User: Here are the two sequences.

The target, single-stranded DNA-binding protein from Microvirga (possibly one domain of it): MAPQHTFVISGTLNEQTSQNSVSLMGTIVLEGVTFEVRTQQKVARDRKRYQAVSGRSAAGEVLKGAIFTFVLTDADKTAKRPCFKGKLNRGSKVYHIAGWYNSTPDGEVIRVGENKRKATPASDERACPPTAQMGA

The starting 90-residue minibinder: QELPLSDEEYFERFMEGMTKFNQRYYQRLQQAFEQNGFSDEDFERIYEILYDRLEDFFANGQPNKEQFIKDFLEGQGVDMSWFDFAEVEQ

Computed backbone of the complex, before any changes:
């Protein structure tokens, strides 16, 4: 049977803020392939905002997707909740991603990783909180 | 009285539509482009534009995506007369 592989998802994004919108730019690594990515804020029905993702590898492979950003309170930051989550499409493959603020000596960045909540059994609705090892 | 979807729930719903579109259509459209004599470069370019236009459809809850796909691709010169939407949507 196929082995259980965790997708190796990593990356670092920086916020680019204008007076009107926020976009993200940087890199996302999917299964060892590095994509240079940028996002563009878009407005959906009922003024719902999201970030459309476009990226490209050195070999020219196209990456598309979208992320939904959260406005974090100080309590959310202390609890280390993600600042975004979303999906990436690489050909016919789908990756479930999330991002977390990290402070570095050079400023604040967003680290990209796998959104593991999709692997949780549905014992009840929303039974798995996003933080590690917190029981419900 | 029903509560409206939260912003996160709304996002998840329209992204499910985009994911299903990509999973169901990518390879079938690639094959159709090859049969019509389009290069891989032309397919990727046109598919990326279609993806972006359909994202707007799903994000705005617009109906009748099959007719939009057909009209858009025929406008690009792709013969869609043999394309079986019902088979793809299974």
């Amino acid at each position: 049977m196929a082995p259980q592989h965790t997708f190796v998802i990593s990356g670092t994004l920086n916020e680019q803020t204008s007076q009107n919108s926020v976009s993200l730019m940087g890199t996302i690594v999917l299964e060892g392939v590095t994509f240079e990515v940028r996002t563009q804020q878009k407005v959906a029905r009922d003024r719902k905002r999201y970030q459309a993702v476009s990226g490209r590898s050195a070999a020219g492979e196209v990456l598309k997707g979208a992320i939904f950003t959260f406005v974090l309170t100080d309590a959310d930051k202390t609890a280390k909740r993600p600042c975004f989550k979303g999906k990436l499409n690489r050909g016919s493959k789908v990756y479930h991603i999330a991002g977390w603020y990290n402070s570095t000596p050079d400023g604040e960045v967003i680290r990209v990783g796998e959104n593991k909540r999709k692997a949780t059994p549905a014992s009840d609705e929303r039974a798995c909180p996003p933080t590690a090892q917190m029981g419900a | 009285q029903e509560l409206p979807l939260s912003d996160e729930e709304y996002f998840e719903r329209f992204m499910e539509g985009m994911t299903k579109f990509n999973q169901r259509y990518y390879q079938r459209l690639q094959q159709a482009f090859e049969q019509n004599g389009f290069s891989d470069e032309d397919f990727e370019r046109i598919y990326e534009i279609l993806y972006d236009r359909l994202e707007d459809f799903f994000a705005n809850g617009q109906p009748n995506k099959e007719q939009f796909i057909k009209d858009f691709l025929e406008g690009q010169g792709v013969d869609m007369s043999w394309f079986d939407f019902a088979e793809v949507e299974q």

Where does it sit?

Expert: It lies across the target's strands. Binder helix 1 runs from target Lys48 past Tyr50, Ala66 and Phe68 to Asn89 and the loop at Gly91. Helix 2 meets target Val62, Lys64, Tyr50 and Arg45. All structures and outcomes here are computed, and none is measured.

User: What does D7F+E48A do?

Expert: Predicted affinity falls sharply, and no reliable pose emerges. In the starting design, binder Asp7 and Glu48 form salt bridges with target Lys48 and Lys64, respectively. Neither replacement carries a charge, which may explain the loss.

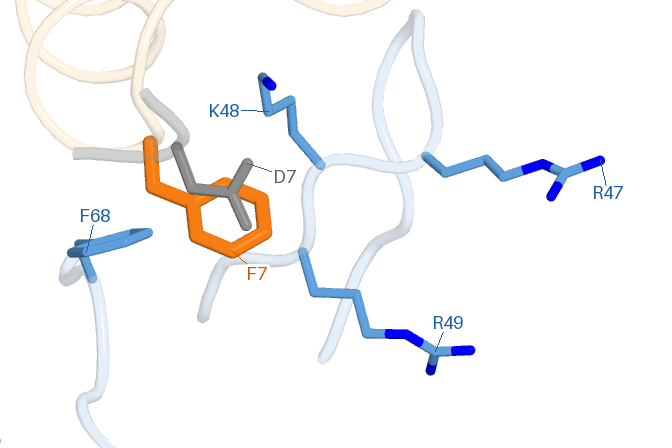
D7F near target Lys48 and Phe68, with the old side chain gray, the new one orange and target residues blue. Dashes in these pictures mark polar contacts in a single prediction; only those that persist from model to model count as bonds in the text.

User: How about F11D+F14R+Y51F?

Expert: This mutant is predicted to diminish binding greatly, leaving its placement uncertain. Binder Phe11 normally nestles among target Tyr50, Ala66, Ile67, Phe68 and Gly86, and Phe14 leans on Tyr50. Charges probably suit that nonpolar patch poorly. Y51F also removes the hydroxyl that can hydrogen-bond to target Asn89.

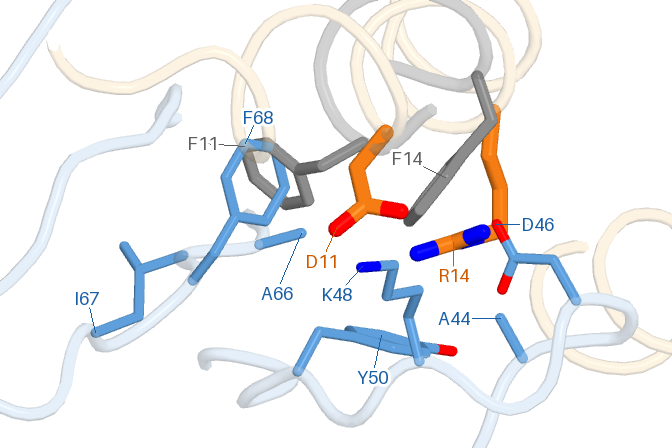
F11D and F14R beside target Tyr50, Ala66 and Phe68.

User: And F11S+E48Q?

Expert: Predicted affinity drops steeply, with no dependable pose. Serine is too small to cover the surface under binder Phe11, and glutamine cannot keep Glu48's salt bridge to target Lys64. Either loss could be responsible.

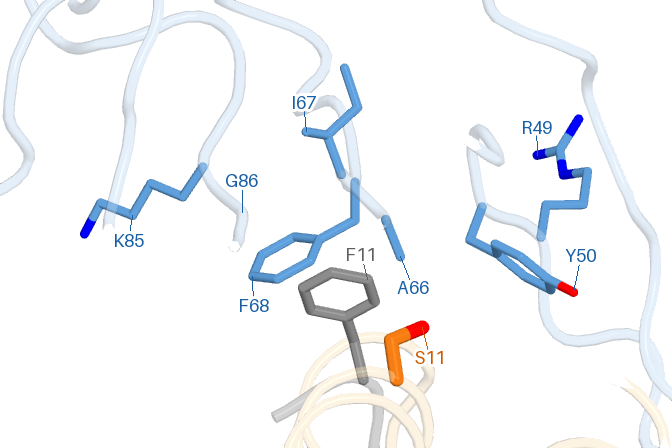
F11S with target Tyr50, Ala66, Ile67 and Phe68.

User: What happens with E16D+N22S?

Expert: Predicted affinity rises substantially, and this becomes the working design. Binder Glu16 only grazed target Lys87, whereas the shorter Asp16 forms a salt bridge with it. Ser22 stays against target Asn89 but gives up Asn22's hydrogen bond to the Gly91 backbone. Binder Thr19 and Glu44 gain hydrogen bonds to target Asn89 and the Val62 backbone. The helices may seat better, though neither mutation can be credited alone.

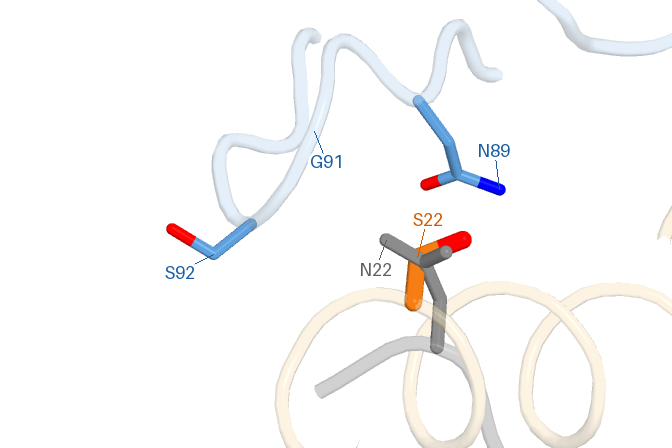
N22S near target Asn89, Gly91 and Ser92.

User: What about E8S+M15R+E44D?

Expert: Predicted binding weakens severely, and the pose is unresolved. In the working design, binder Glu8 touches target Phe68, Met15 lies over Gly65, Ala66 and Lys87, and Glu44 bonds to the Val62 backbone. Arginine could be repelled by Lys87, while the shorter serine and aspartate may not reach their partners.

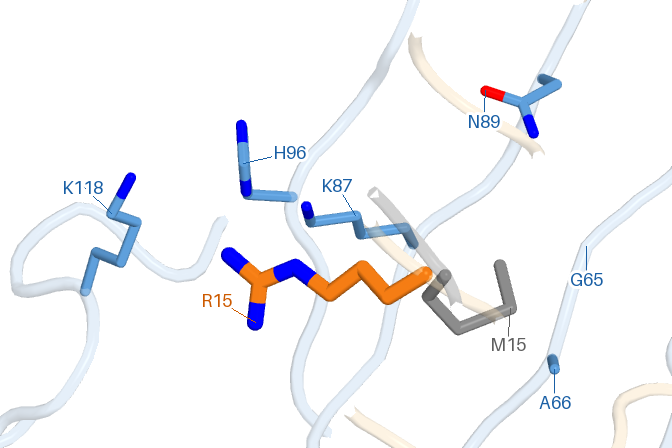
M15R, overlaid on the earlier pose, near target Gly65, Ala66 and Lys87.

User: How does T19Y+S22D+D56M fare?

Expert: Predicted affinity falls a long way, without a trustworthy pose. Binder Thr19 and Ser22 both meet target Asn89, where a bulky ring or a new charge may not fit. Methionine also cannot keep binder Asp56's salt bridge to target Lys42.

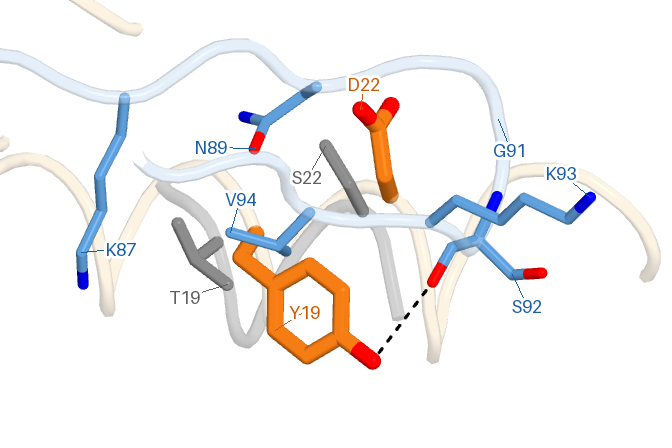
T19Y and S22D around target Asn89 and Val94.

User: And D7F+E8L+Q23D?

Expert: The combination is predicted to diminish binding markedly. Binder Phe7 touches target Lys48 and Phe68 but lacks Asp7's salt bridge, and Leu8 loses Glu8's contact with Phe68. Asp23 remains peripheral. Although binder Leu3 now reaches target Phe68 and Phe70, extra nonpolar contact apparently does not compensate.

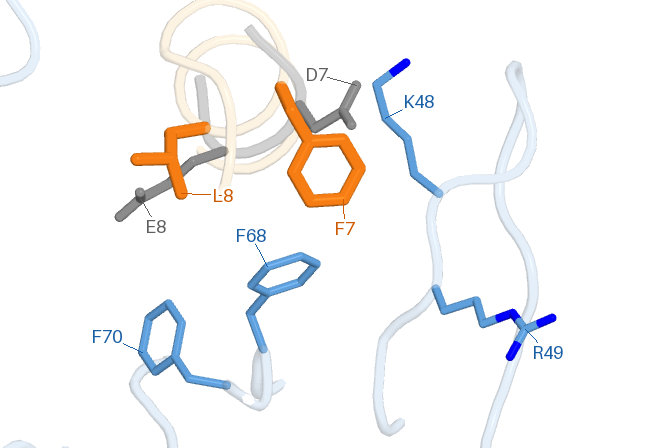
D7F and E8L near target Lys48, Phe68 and Phe70.

User: What does Y26H+E44F give?

Expert: It gives a large fall in predicted affinity. Binder His26 touches target Gly91 as tyrosine did. Phe44 spreads over target Gly60, Glu61 and Val62 but loses Glu44's backbone hydrogen bond. The contacts alone do not explain so large a drop.

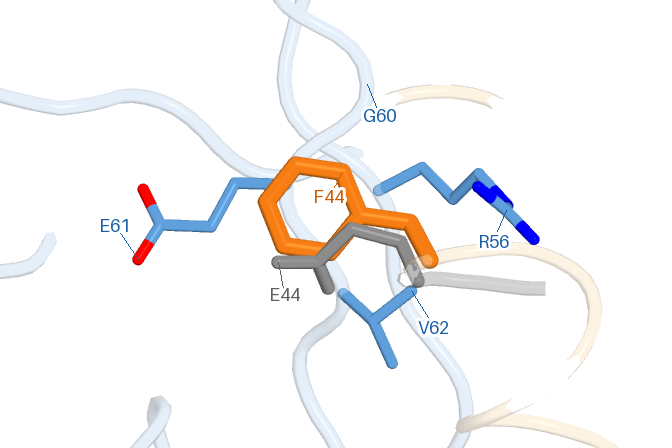
E44F beside target Gly60, Glu61 and Val62.

User: What about E44K+Y51V+E55L?

Expert: Predicted affinity plunges, and the binder finds no convincing position. Binder Glu44, Tyr51 and Glu55 had hydrogen-bonded to target Val62, Asn89 and Tyr50, respectively. Valine and leucine side chains cannot make such bonds, and lysine brings positive charge to an already basic surface.

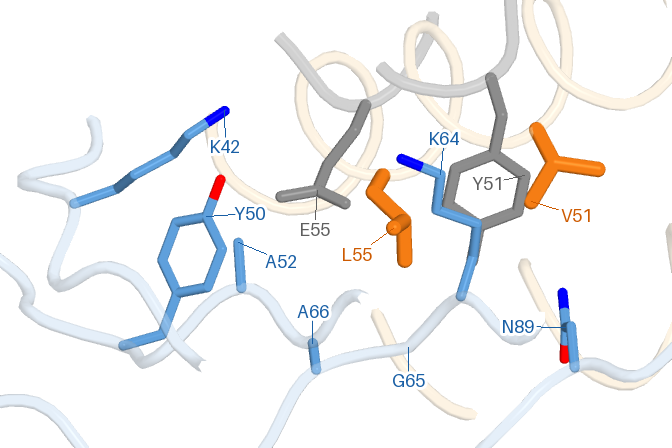
E55L and Y51V near target Tyr50, Lys64 and Asn89.

User: How does F11Y+M18I+D52E compare?

Expert: It is predicted to diminish binding considerably. Binder Tyr11 keeps target Phe68 but loses Tyr50, Ala66 and Ile67, suggesting that even an added hydroxyl fits poorly. Ile18 stays marginal, and Glu52 preserves the salt bridge to target Lys64. The hydrogen bonds from binder Thr19 and Glu44 also disappear.

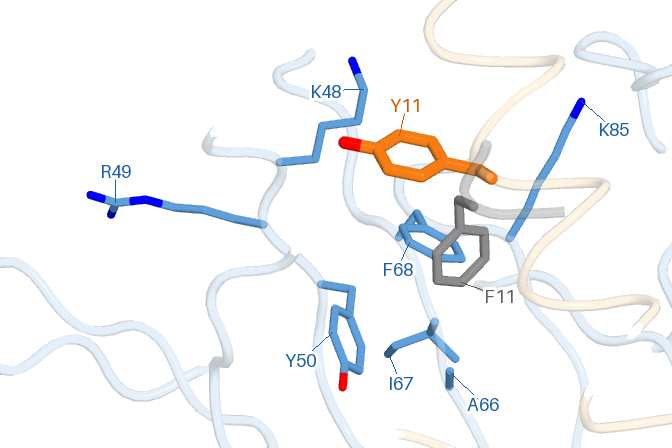
F11Y among target Tyr50, Ala66, Ile67 and Phe68.

User: And E8V+S22K+Q27L?

Expert: Predicted binding is far weaker, with no reliable pose to inspect. Binder Glu8 had touched target Phe68 and Ser22 had touched Asn89, while Gln27 only brushed Ser92. A long, positive lysine may crowd the spot that serine occupied.

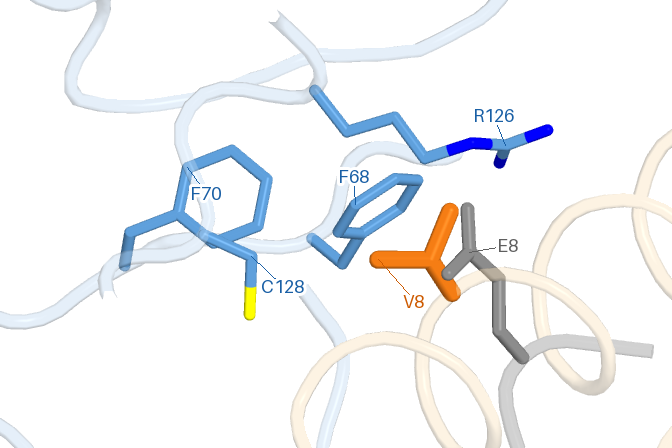
E8V near target Phe68 and Phe70.

User: What comes of E8P+T19M+N60Y?

Expert: Predicted affinity falls heavily, and the pose shifts. Binder Pro8 loses target Phe68 and may distort helix 1. Met19 keeps target Val94 but not the Asn89 hydrogen bond, while Tyr60 settles against Ala44. Binder Phe11 also slips off target Tyr50 and Ile67.

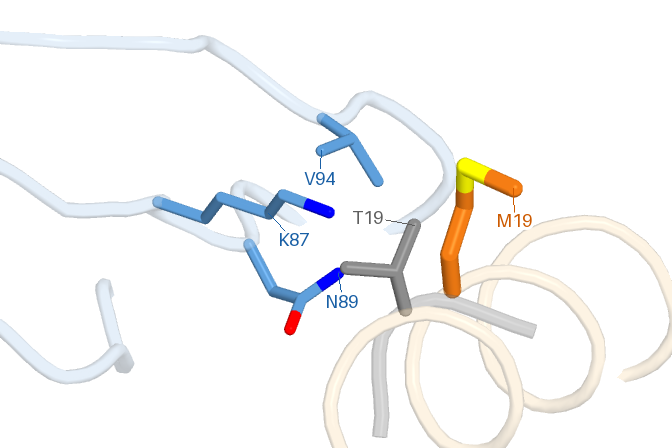
T19M beside target Asn89 and Val94.

User: What about Q23E+Y51W+A59E?

Expert: These mutations are predicted to diminish binding strongly. Binder Glu23 gains contact with target Val94, but Trp51 and Thr19 no longer hydrogen-bond to Asn89. Glu59 bonds to target Tyr50 in place of Ala59's backbone bond with Arg45. The new contacts seem a poor exchange.

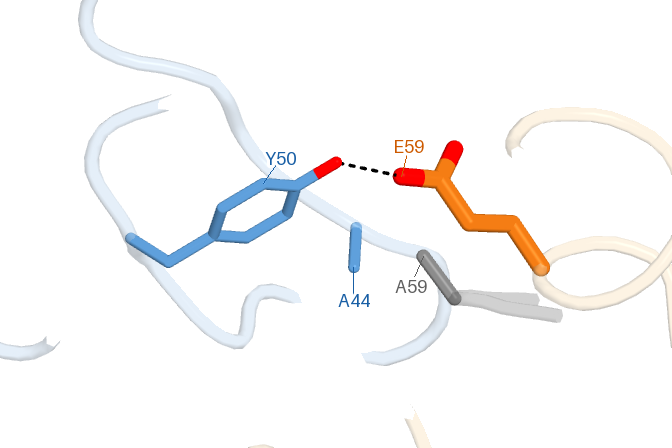
A59E with target Ala44 and Tyr50.

User: And Y10S+E55Q+G61E?

Expert: This mutant is predicted to boost binding and becomes the working design. Binder Ser10 trades tyrosine's contact with target Arg45 for a hydrogen bond to Lys48. Gln55 stays against target Tyr50 but now bonds to the Gly65 backbone, which its amide can do as a donor. In a binder loop, Glu61 adds a salt bridge to target Arg45. Together these may outweigh losing binder Asp7's salt bridge and Glu44's hydrogen bond.

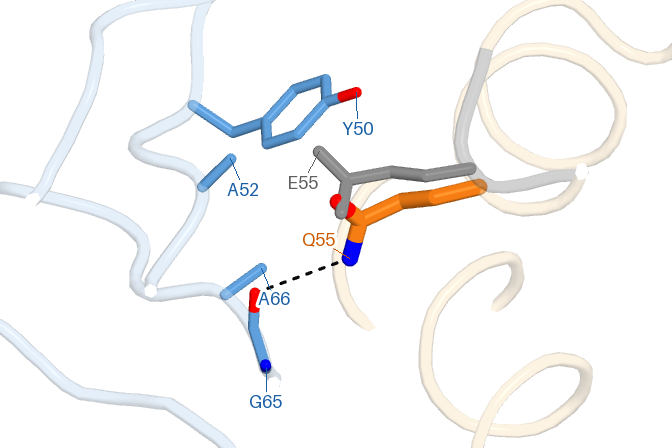
E55Q, with the old binder overlaid on the new pose, near target Tyr50 and Gly65.

User: What does D7V+Q27N do?

Expert: Predicted affinity falls sharply. Binder Val7 keeps target Phe68 but loses Lys48, and binder Glu8 and Glu12 both let go of target Lys85. Asn27 only skims target Ser92, as glutamine did, so position 7 is the likelier cause.

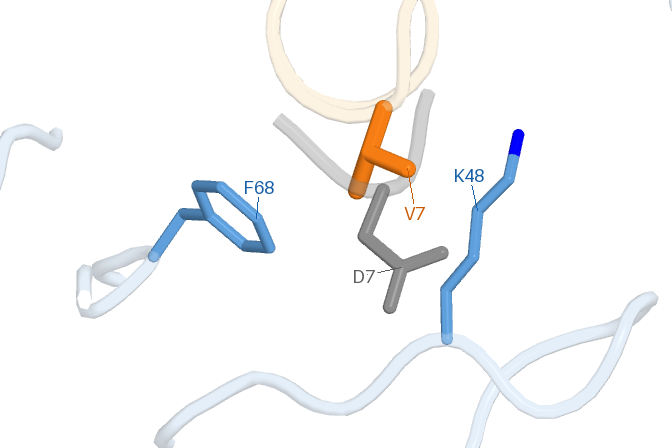
D7V near target Lys48 and Phe68.

User: How about F14M+Q27P+E44L?

Expert: Predicted affinity rises, and all three carry forward into the working design. Binder Met14 keeps the contact with target Tyr50, and Pro27 stays at the fringe near Ser92. Leu44 rests against target Val62, which Glu44 by now hardly reached. That nonpolar pairing is a plausible contributor, although phenylalanine there was part of a weaker mutant.

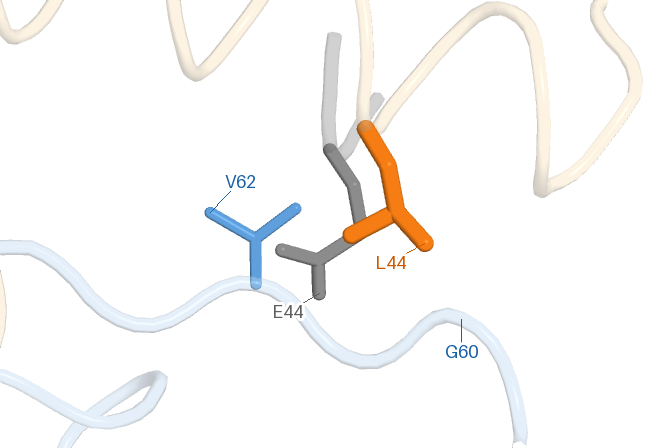
E44L beside target Gly60 and Val62.

User: And F11N+T19D+Q55R?

Expert: Predicted binding drops greatly. Of Phe11's target partners, binder Asn11 retains only Phe68. Arg55 keeps the Gly65 backbone bond but puts its positive charge near target Lys64. Asp19 holds target Asn89 and adds a salt bridge to Lys87, apparently too little to compensate.

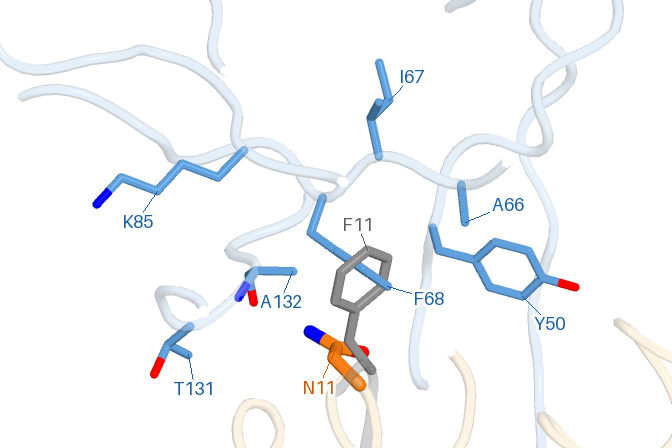
F11N near target Tyr50, Ala66 and Phe68.

User: Which design comes out best overall?

Expert: The one carrying Y10S+F14M+E16D+N22S+Q27P+E44L+E55Q+G61E. Its predicted affinity is far above the starting design's, and its interface is modelled with confidence.

Its sequence is: QELPLSDEESFERMMDGMTKFSQRYYPRLQQAFEQNGFSDEDFLRIYEILYDRLQDFFANEQPNKEQFIKDFLEGQGVDMSWFDFAEVEQ

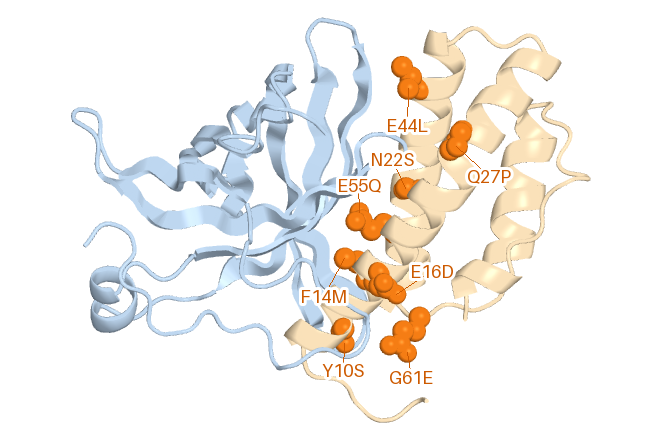
The final complex, with the target pale blue, the binder pale orange and side chains that differ from the start as orange spheres.

User: So what does this target want from a binder?

Expert: The predictions favor a nonpolar center surrounded by acidic and hydrogen-bonding side chains, though mutations always came in groups, so individual roles are inferred.

At the center, binder Phe11 covers target Tyr50, Ala66, Ile67 and Phe68, flanked by Met14 and Met15. Further out, binder Leu44 meets target Val62.

Acids match the target's lysines: binder Asp7 with Lys48, Glu8 and Glu12 with Lys85, and Glu48 and Asp52 with Lys64. The salt bridges from binder Asp16 and Glu61 do not persist in the final model, so they look less central.

For hydrogen bonds, the predictions favor binder Thr19 and Tyr51 at target Asn89, with a small Ser22 alongside, plus binder Ser10 at target Lys48 and Gln55 at the Gly65 backbone.

They disfavor replacing binder Phe11, even with tyrosine, removing the acids at binder positions 7, 8 and 48, adding bulk around target Asn89, and placing positive charge near the target's lysines.